Interviewer: The target is the ribonuclease P protein component from Fastidiosibacteraceae.

Target sequence: MLRNTLAKENILRGNEISAAFDHIFHKIYTPHFSFLIAEKSDEIPAVGVIIAKKKVKSAVKRNLCRRLIKESFRRHKHLFVGKAVVAIATKSAKSAQKGELWQSLEQFISASEVL

Starting antibody Fv, each chain numbered sequentially: VH: QVQLVQSGAEVKKPGASVKVSCKASGYTYPYLDFSWVRQAPGQGLEWMGVIDYLGNPQYAQKLQGRVTMTTDTSTSTAYMELRSLRSDDTAVYYCAREYYLAFDVWGQGTTVTVSS VL: DIQMTQSPSSLSASVGDRVTITCRASEDIYRLVSWYQQKPGKAPKLLIYAADKLQTGVPSRFSGSGSGTDFTLTISSLQPEDFATYYCQQEFDYYTFGQGTKLEIK

Designer: Every structure here is modeled, so each effect on binding is a prediction, not a measurement.

Interviewer: The first round pairs light-chain Y30K and F92Y. Tyr30 in CDR-L1 rests on target Phe21 and Ile50, and Phe92 in CDR-L3 on target Ile50 and Ile88. Is the variant a stronger binder?

Designer: No, it's predicted to be far weaker, so the start remains our working design. No reliable pose emerges. Both substitutions add polarity against a hydrophobic patch, but I can't separate their effects.

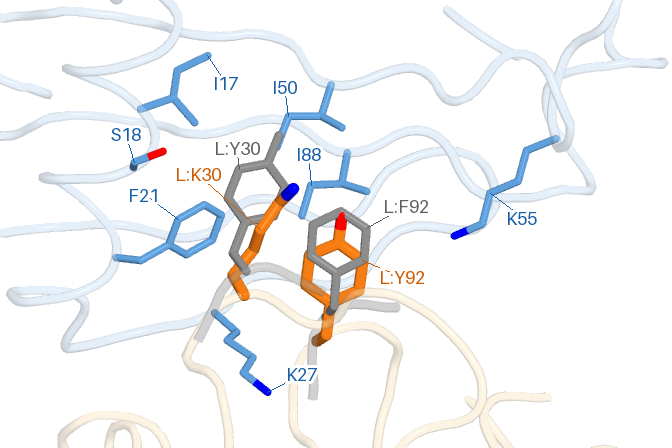
Light-chain F92Y and Y30K near target Phe21, Ile50 and Ile88, with old side chains gray, new ones orange and target residues blue. The close-ups each come from a single predicted structure, whose polar contacts are dashed; only those that persist from model to model count as bonds in the text.

Interviewer: Next come heavy-chain Y53D and Q58D in CDR-H2, with light-chain E27V. Tyr53 contacts target His26 and Val114 and hydrogen-bonds to Ala111's backbone. Gln58 lies against target Thr30 and Pro31, while Glu27 grazes target Ala52 and Lys55. Which way does binding move?

Designer: Sharply downward in the prediction, with no trustworthy pose. Putting aspartates against largely uncharged surfaces may sacrifice packing and cost desolvation energy.

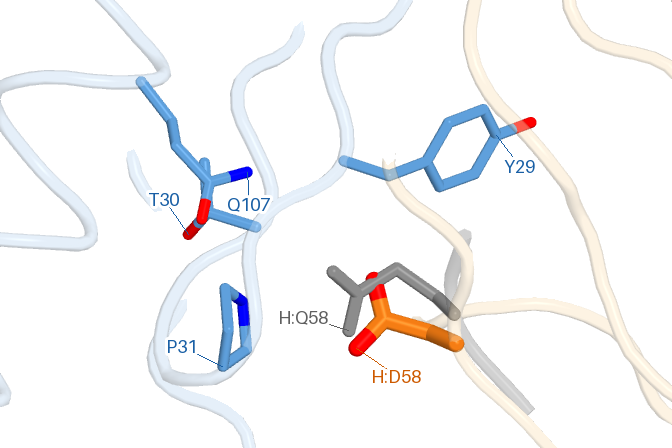
Heavy-chain Q58D, overlaid on the earlier pose, near target Tyr29, Thr30 and Pro31.

Interviewer: Heavy-chain Q58E changes that same glutamine, alongside L101V in CDR-H3, where the leucine touches target Ile24. Are they worth keeping?

Designer: No, predicted binding declines steeply, and the placement is uncertain. Glutamate has no obvious charge partner there, and valine shortens a hydrophobic side chain. Either could matter.

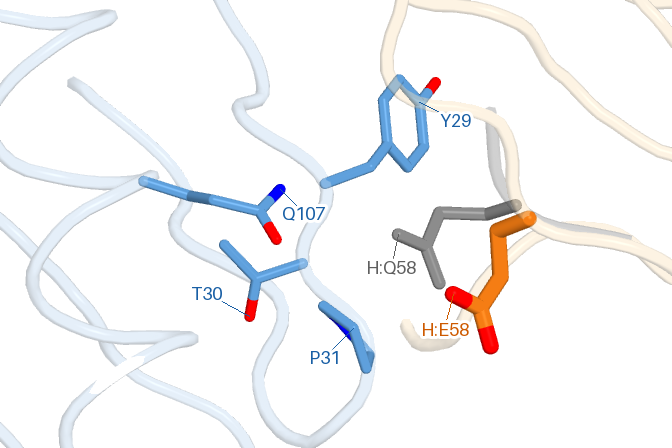
Heavy-chain Q58E, overlaid on the earlier pose, near target Tyr29, Thr30 and Pro31.

Interviewer: Now light-chain Y30D, L32E and Y95W. Tyr30 covers target Phe21 and Ile50, Leu32 meets target Phe21 and Leu36, and Tyr95 packs and hydrogen-bonds with target Tyr29. Is binding gained or reduced?

Designer: Greatly reduced, by the model, which finds no dependable pose. Acids probably suit that greasy patch poorly, and tryptophan lacks the tyrosine's hydroxyl.

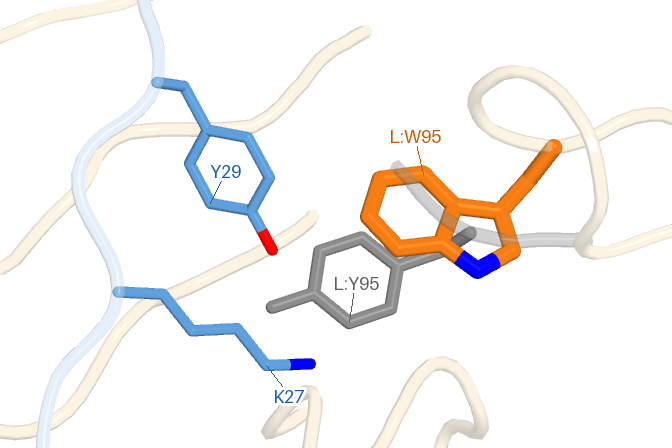
Light-chain Y95W near target Lys27 and Tyr29.

Interviewer: Take heavy-chain E98D and Y100F in CDR-H3. Glu98 leans on target Lys27 and hydrogen-bonds to Tyr29; Tyr100 sits on target Ile24 and Phe25. Is this worth synthesizing for tighter binding?

Designer: No, it's expected to bind worse. Asp98 keeps the hydrogen bond but loses target Lys27, and Phe100 retains only target Phe25. The reduced packing may explain it.

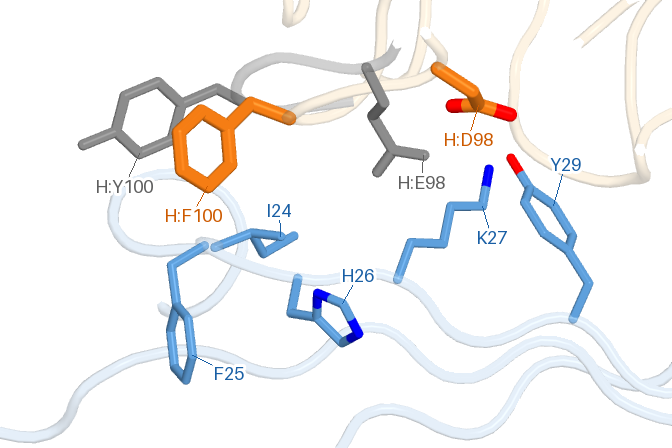
Heavy-chain Y100F and E98D near target Ile24, Phe25, Lys27 and Tyr29.

Interviewer: What does heavy-chain Y100R alone, replacing that ring on target Ile24 and Phe25, do to affinity?

Designer: It raises predicted affinity, and this becomes the working design. Arg100 only brushes those residues, and light-chain Tyr94 loses a hydrogen bond to the backbone of target Thr30. The contacts don't explain the gain.

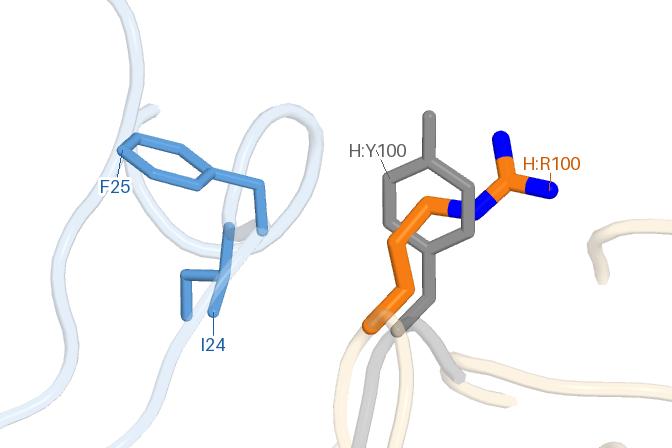
Heavy-chain Y100R near target Ile24 and Phe25.

Interviewer: Now heavy-chain Y31F in CDR-H1, with light-chain F92S and Y95H. Tyr31 touches target Val114 and Leu115, bonding to Val114's backbone. Phe92 contacts target Ile50 and Ile88, and Tyr95 bonds to target Tyr29. Is this stronger than the working design?

Designer: No, it's modeled as equivalent and isn't adopted. Phe31 loses the hydrogen bond but adds target His26, Ser92 just reaches target Ile88, and His95 keeps the bond to target Tyr29. New contacts elsewhere may offset the losses.

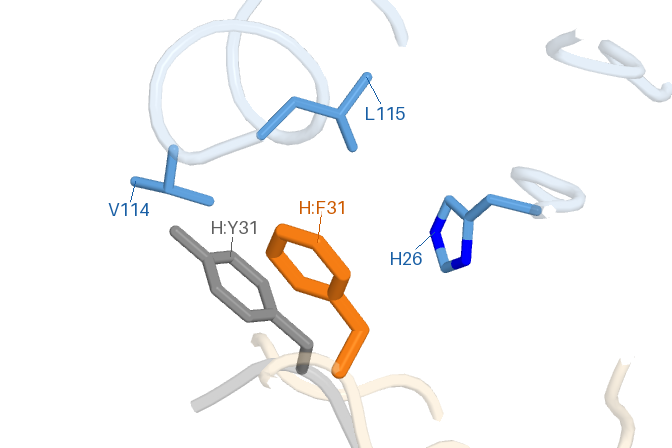
Heavy-chain Y31F near target His26, Val114 and Leu115.

Interviewer: Heavy-chain R100Y comes with light-chain Y30N and Y94D. Arg100 skims target Ile24 and Phe25, Tyr30 spans target Phe21 and Ile50, and Tyr94 lies on target Tyr29. In which direction does binding go?

Designer: Downward, as computed. Tyr100 contacts target Phe25, but Asn30 loses target Ile50 and Asp94 leaves target Tyr29. Undoing the arginine and removing two packing rings could each contribute.

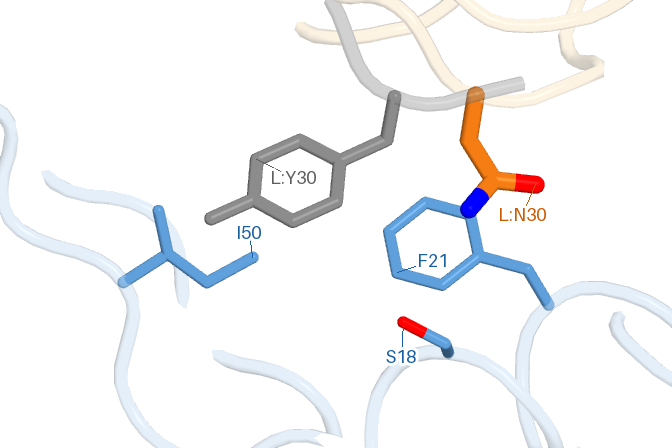
Light-chain Y30N near target Ser18, Phe21 and Ile50.

Interviewer: Consider heavy-chain Q58S with light-chain R31W and Y94Q. Gln58 now lightly touches target Tyr29 through Pro31, Arg31 forms a salt bridge with target Asp22, and Tyr94 contacts target Tyr29. Would you keep them?

Designer: No, modeled binding falls a long way. Trp31 settles against target Ile17, Ser18 and Phe21 without the salt bridge, while Ser58 and Gln94 hold no lasting contact. The new packing apparently can't repay those losses.

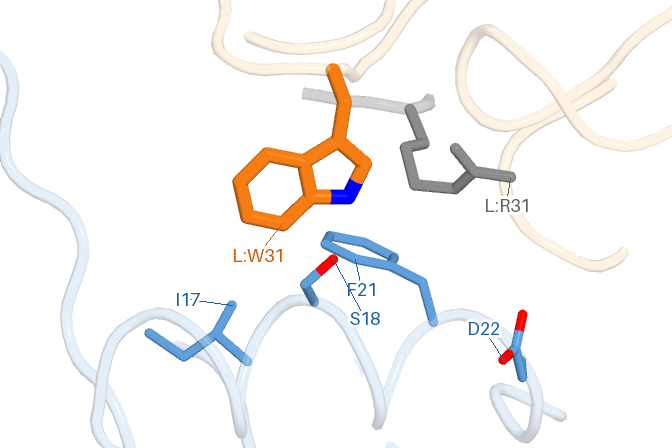
Light-chain R31W near target Ile17, Ser18, Phe21 and Asp22.

Interviewer: Light-chain F92L alone replaces the ring on target Ile50 and Ile88. Is binding gained or reduced?

Designer: Neither; the prediction is essentially unchanged, and Phe92 stays. Leucine keeps only target Ile88, suggesting that this position's contact with Ile50 is dispensable.

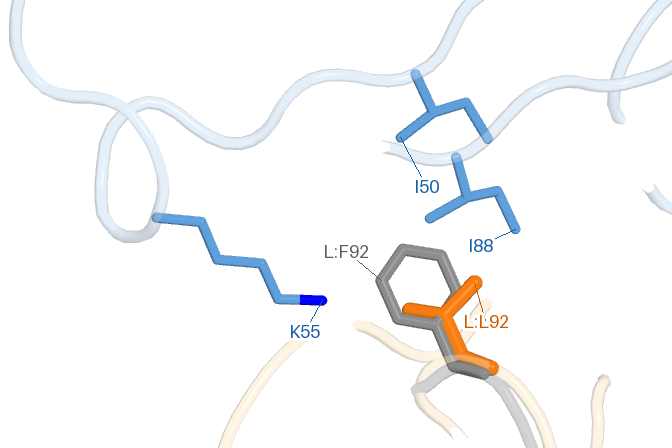
Light-chain F92L near target Ile50, Lys55 and Ile88.

Interviewer: Next are heavy-chain Q58F and light-chain D93L. Gln58 grazes target Tyr29 through Pro31, and Asp93 in CDR-L3 packs against target Lys55 with a salt bridge. Worth making for tighter binding?

Designer: Yes, likely so: predicted binding improves, and both join the working design. Phe58 packs against target Tyr29, Thr30 and Pro31, and Leu93 against target Ile88 and Thr90. Light-chain Glu27 also gains a salt bridge to target Lys54. Added nonpolar contact plausibly helps, though neither substitution is isolated.

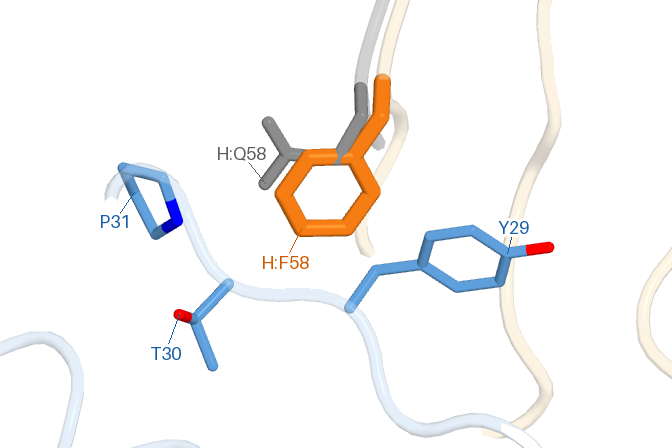
Heavy-chain Q58F near target Tyr29, Thr30 and Pro31.

Interviewer: Then heavy-chain Y29W, with light-chain L93Q and Y94E. Heavy-chain Tyr29 has no stable contact, Leu93 meets target Ile88 and Thr90, and Tyr94 meets target Tyr29. What happens to affinity?

Designer: The model has it dropping. Trp29 remains unengaged. Gln93 touches target Lys55 and Ile88 and bonds to Ala89's backbone, but Glu94 abandons target Tyr29. I suspect that lost ring, since every variant without it so far ranks lower, though always with other changes.

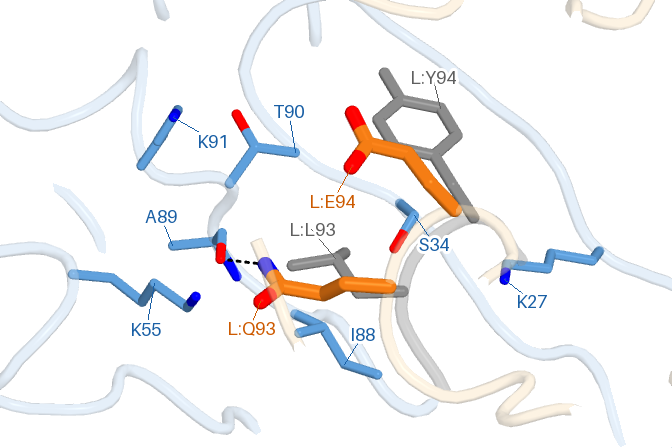
Light-chain L93Q and Y94E near target Lys27, Lys55, Ile88, Ala89 and Thr90.

Interviewer: Light-chain Y30R alone replaces the tyrosine on target Phe21 and Ile50. Is that a stronger binder?

Designer: No, weaker in the prediction. Arginine keeps Phe21 but misses Ile50. The patch seems to prefer a ring, which also fits the lysine, aspartate and asparagine variants.

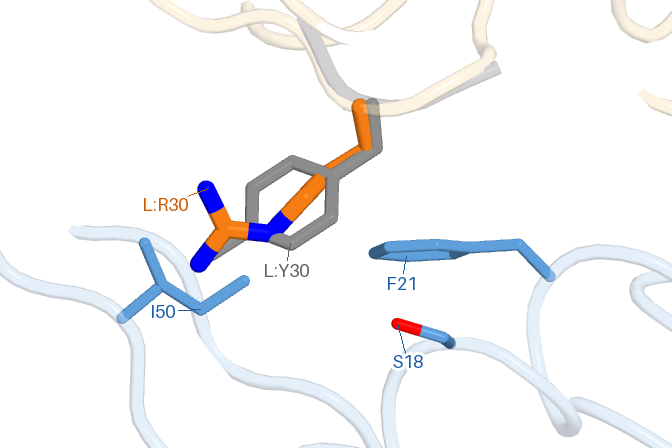
Light-chain Y30R near target Ser18, Phe21 and Ile50.

Interviewer: Now heavy-chain Y31T and D33Q, with light-chain R31K. Tyr31 bonds to target Val114's backbone, and Asp33 skims target His26, Lys27 and Tyr29. Arg31 contacts target Phe21 and pairs with Asp22. Where does this push binding?

Designer: Upward, by prediction, so all three enter the working design. Thr31 makes only glancing contact, and Lys31 preserves the salt bridge. Gln33 hydrogen-bonds to target Lys27's backbone and packs against target Tyr29. Its longer, neutral side chain may be the reason, but the credit can't be divided.

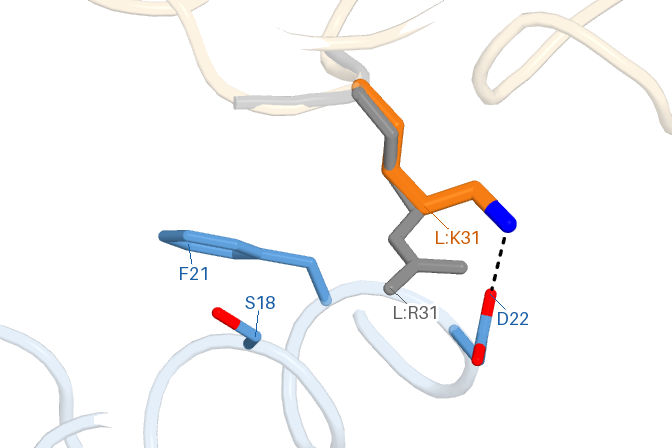
Light-chain R31K near target Ser18, Phe21 and Asp22.

Interviewer: What about light-chain E27V and F92Y? Glu27 now forms a salt bridge with target Lys55, and Phe92 touches target Ile50 and Ile88. Worth keeping?

Designer: Not especially; computed binding hardly changes, so we leave them out. Val27 disengages and Tyr92 holds only target Ile88. That salt bridge looks expendable, and tolerating Tyr92 here points toward Y30K as the first round's problem.

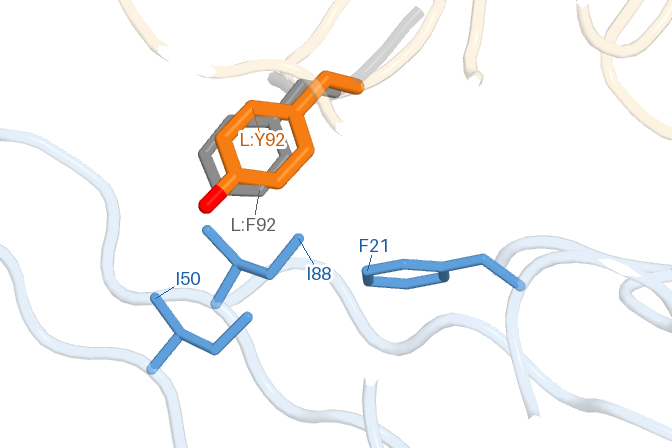
Light-chain F92Y near target Phe21, Ile50 and Ile88.

Interviewer: Take heavy-chain F58V and light-chain Y95H. Phe58 covers target Tyr29 through Pro31, and Tyr95 hydrogen-bonds to target Tyr29. Binding gained or reduced?

Designer: Neither, in the model, so the working design stands. Val58 loses target Pro31 but keeps Tyr29 and Thr30, while His95 both bonds and packs with target Tyr29. A smaller hydrophobe and another hydrogen-bonding ring appear sufficient.

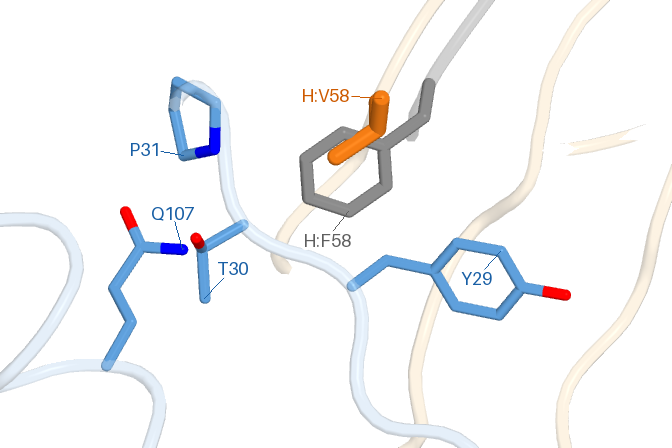
Heavy-chain F58V near target Tyr29, Thr30 and Pro31.

Interviewer: Which design is best overall?

Designer: The one carrying heavy-chain Y31T, D33Q, Q58F and Y100R with light-chain R31K and D93L. It's predicted to bind far better than the start, with a confidently modeled interface.

Final sequence: VH: QVQLVQSGAEVKKPGASVKVSCKASGYTYPTLQFSWVRQAPGQGLEWMGVIDYLGNPFYAQKLQGRVTMTTDTSTSTAYMELRSLRSDDTAVYYCAREYRLAFDVWGQGTTVTVSS VL: DIQMTQSPSSLSASVGDRVTITCRASEDIYKLVSWYQQKPGKAPKLLIYAADKLQTGVPSRFSGSGSGTDFTLTISSLQPEDFATYYCQQEFLYYTFGQGTKLEIK

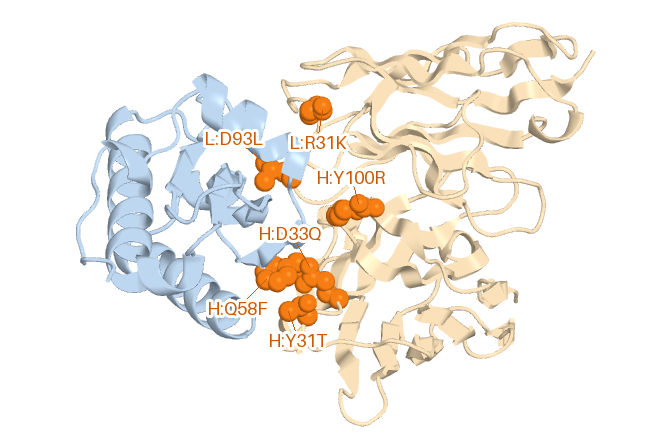
The final complex, with the target pale blue, the binder pale orange and side chains that differ from the start as orange spheres.

Interviewer: What does this target want from a binder?

Designer: The predictions favor surrounding target Tyr29 with packing from heavy-chain Gln33, Val50 and a hydrophobe at 58, plus light-chain Tyr94. Heavy-chain Glu98 and a light-chain tyrosine or histidine at 95 supply its hydrogen bonds.

They also favor light-chain Tyr30 over target Phe21 and Ile50, a positive charge at light-chain 31 facing target Asp22, and light-chain Leu93 on target Ile88 and Thr90. Heavy-chain Tyr53 and Leu101 remain against target His26 and Ile24, respectively. Arginine is preferred at heavy-chain 100 for unclear reasons, while light-chain 92 is permissive.

They argue against trading the rings at light-chain 30 and 94 for charged or amide side chains, and against acids at heavy-chain 53 and 58 or light-chain 32. Of those warnings, only the one for light-chain 30 has support from a substitution tested alone.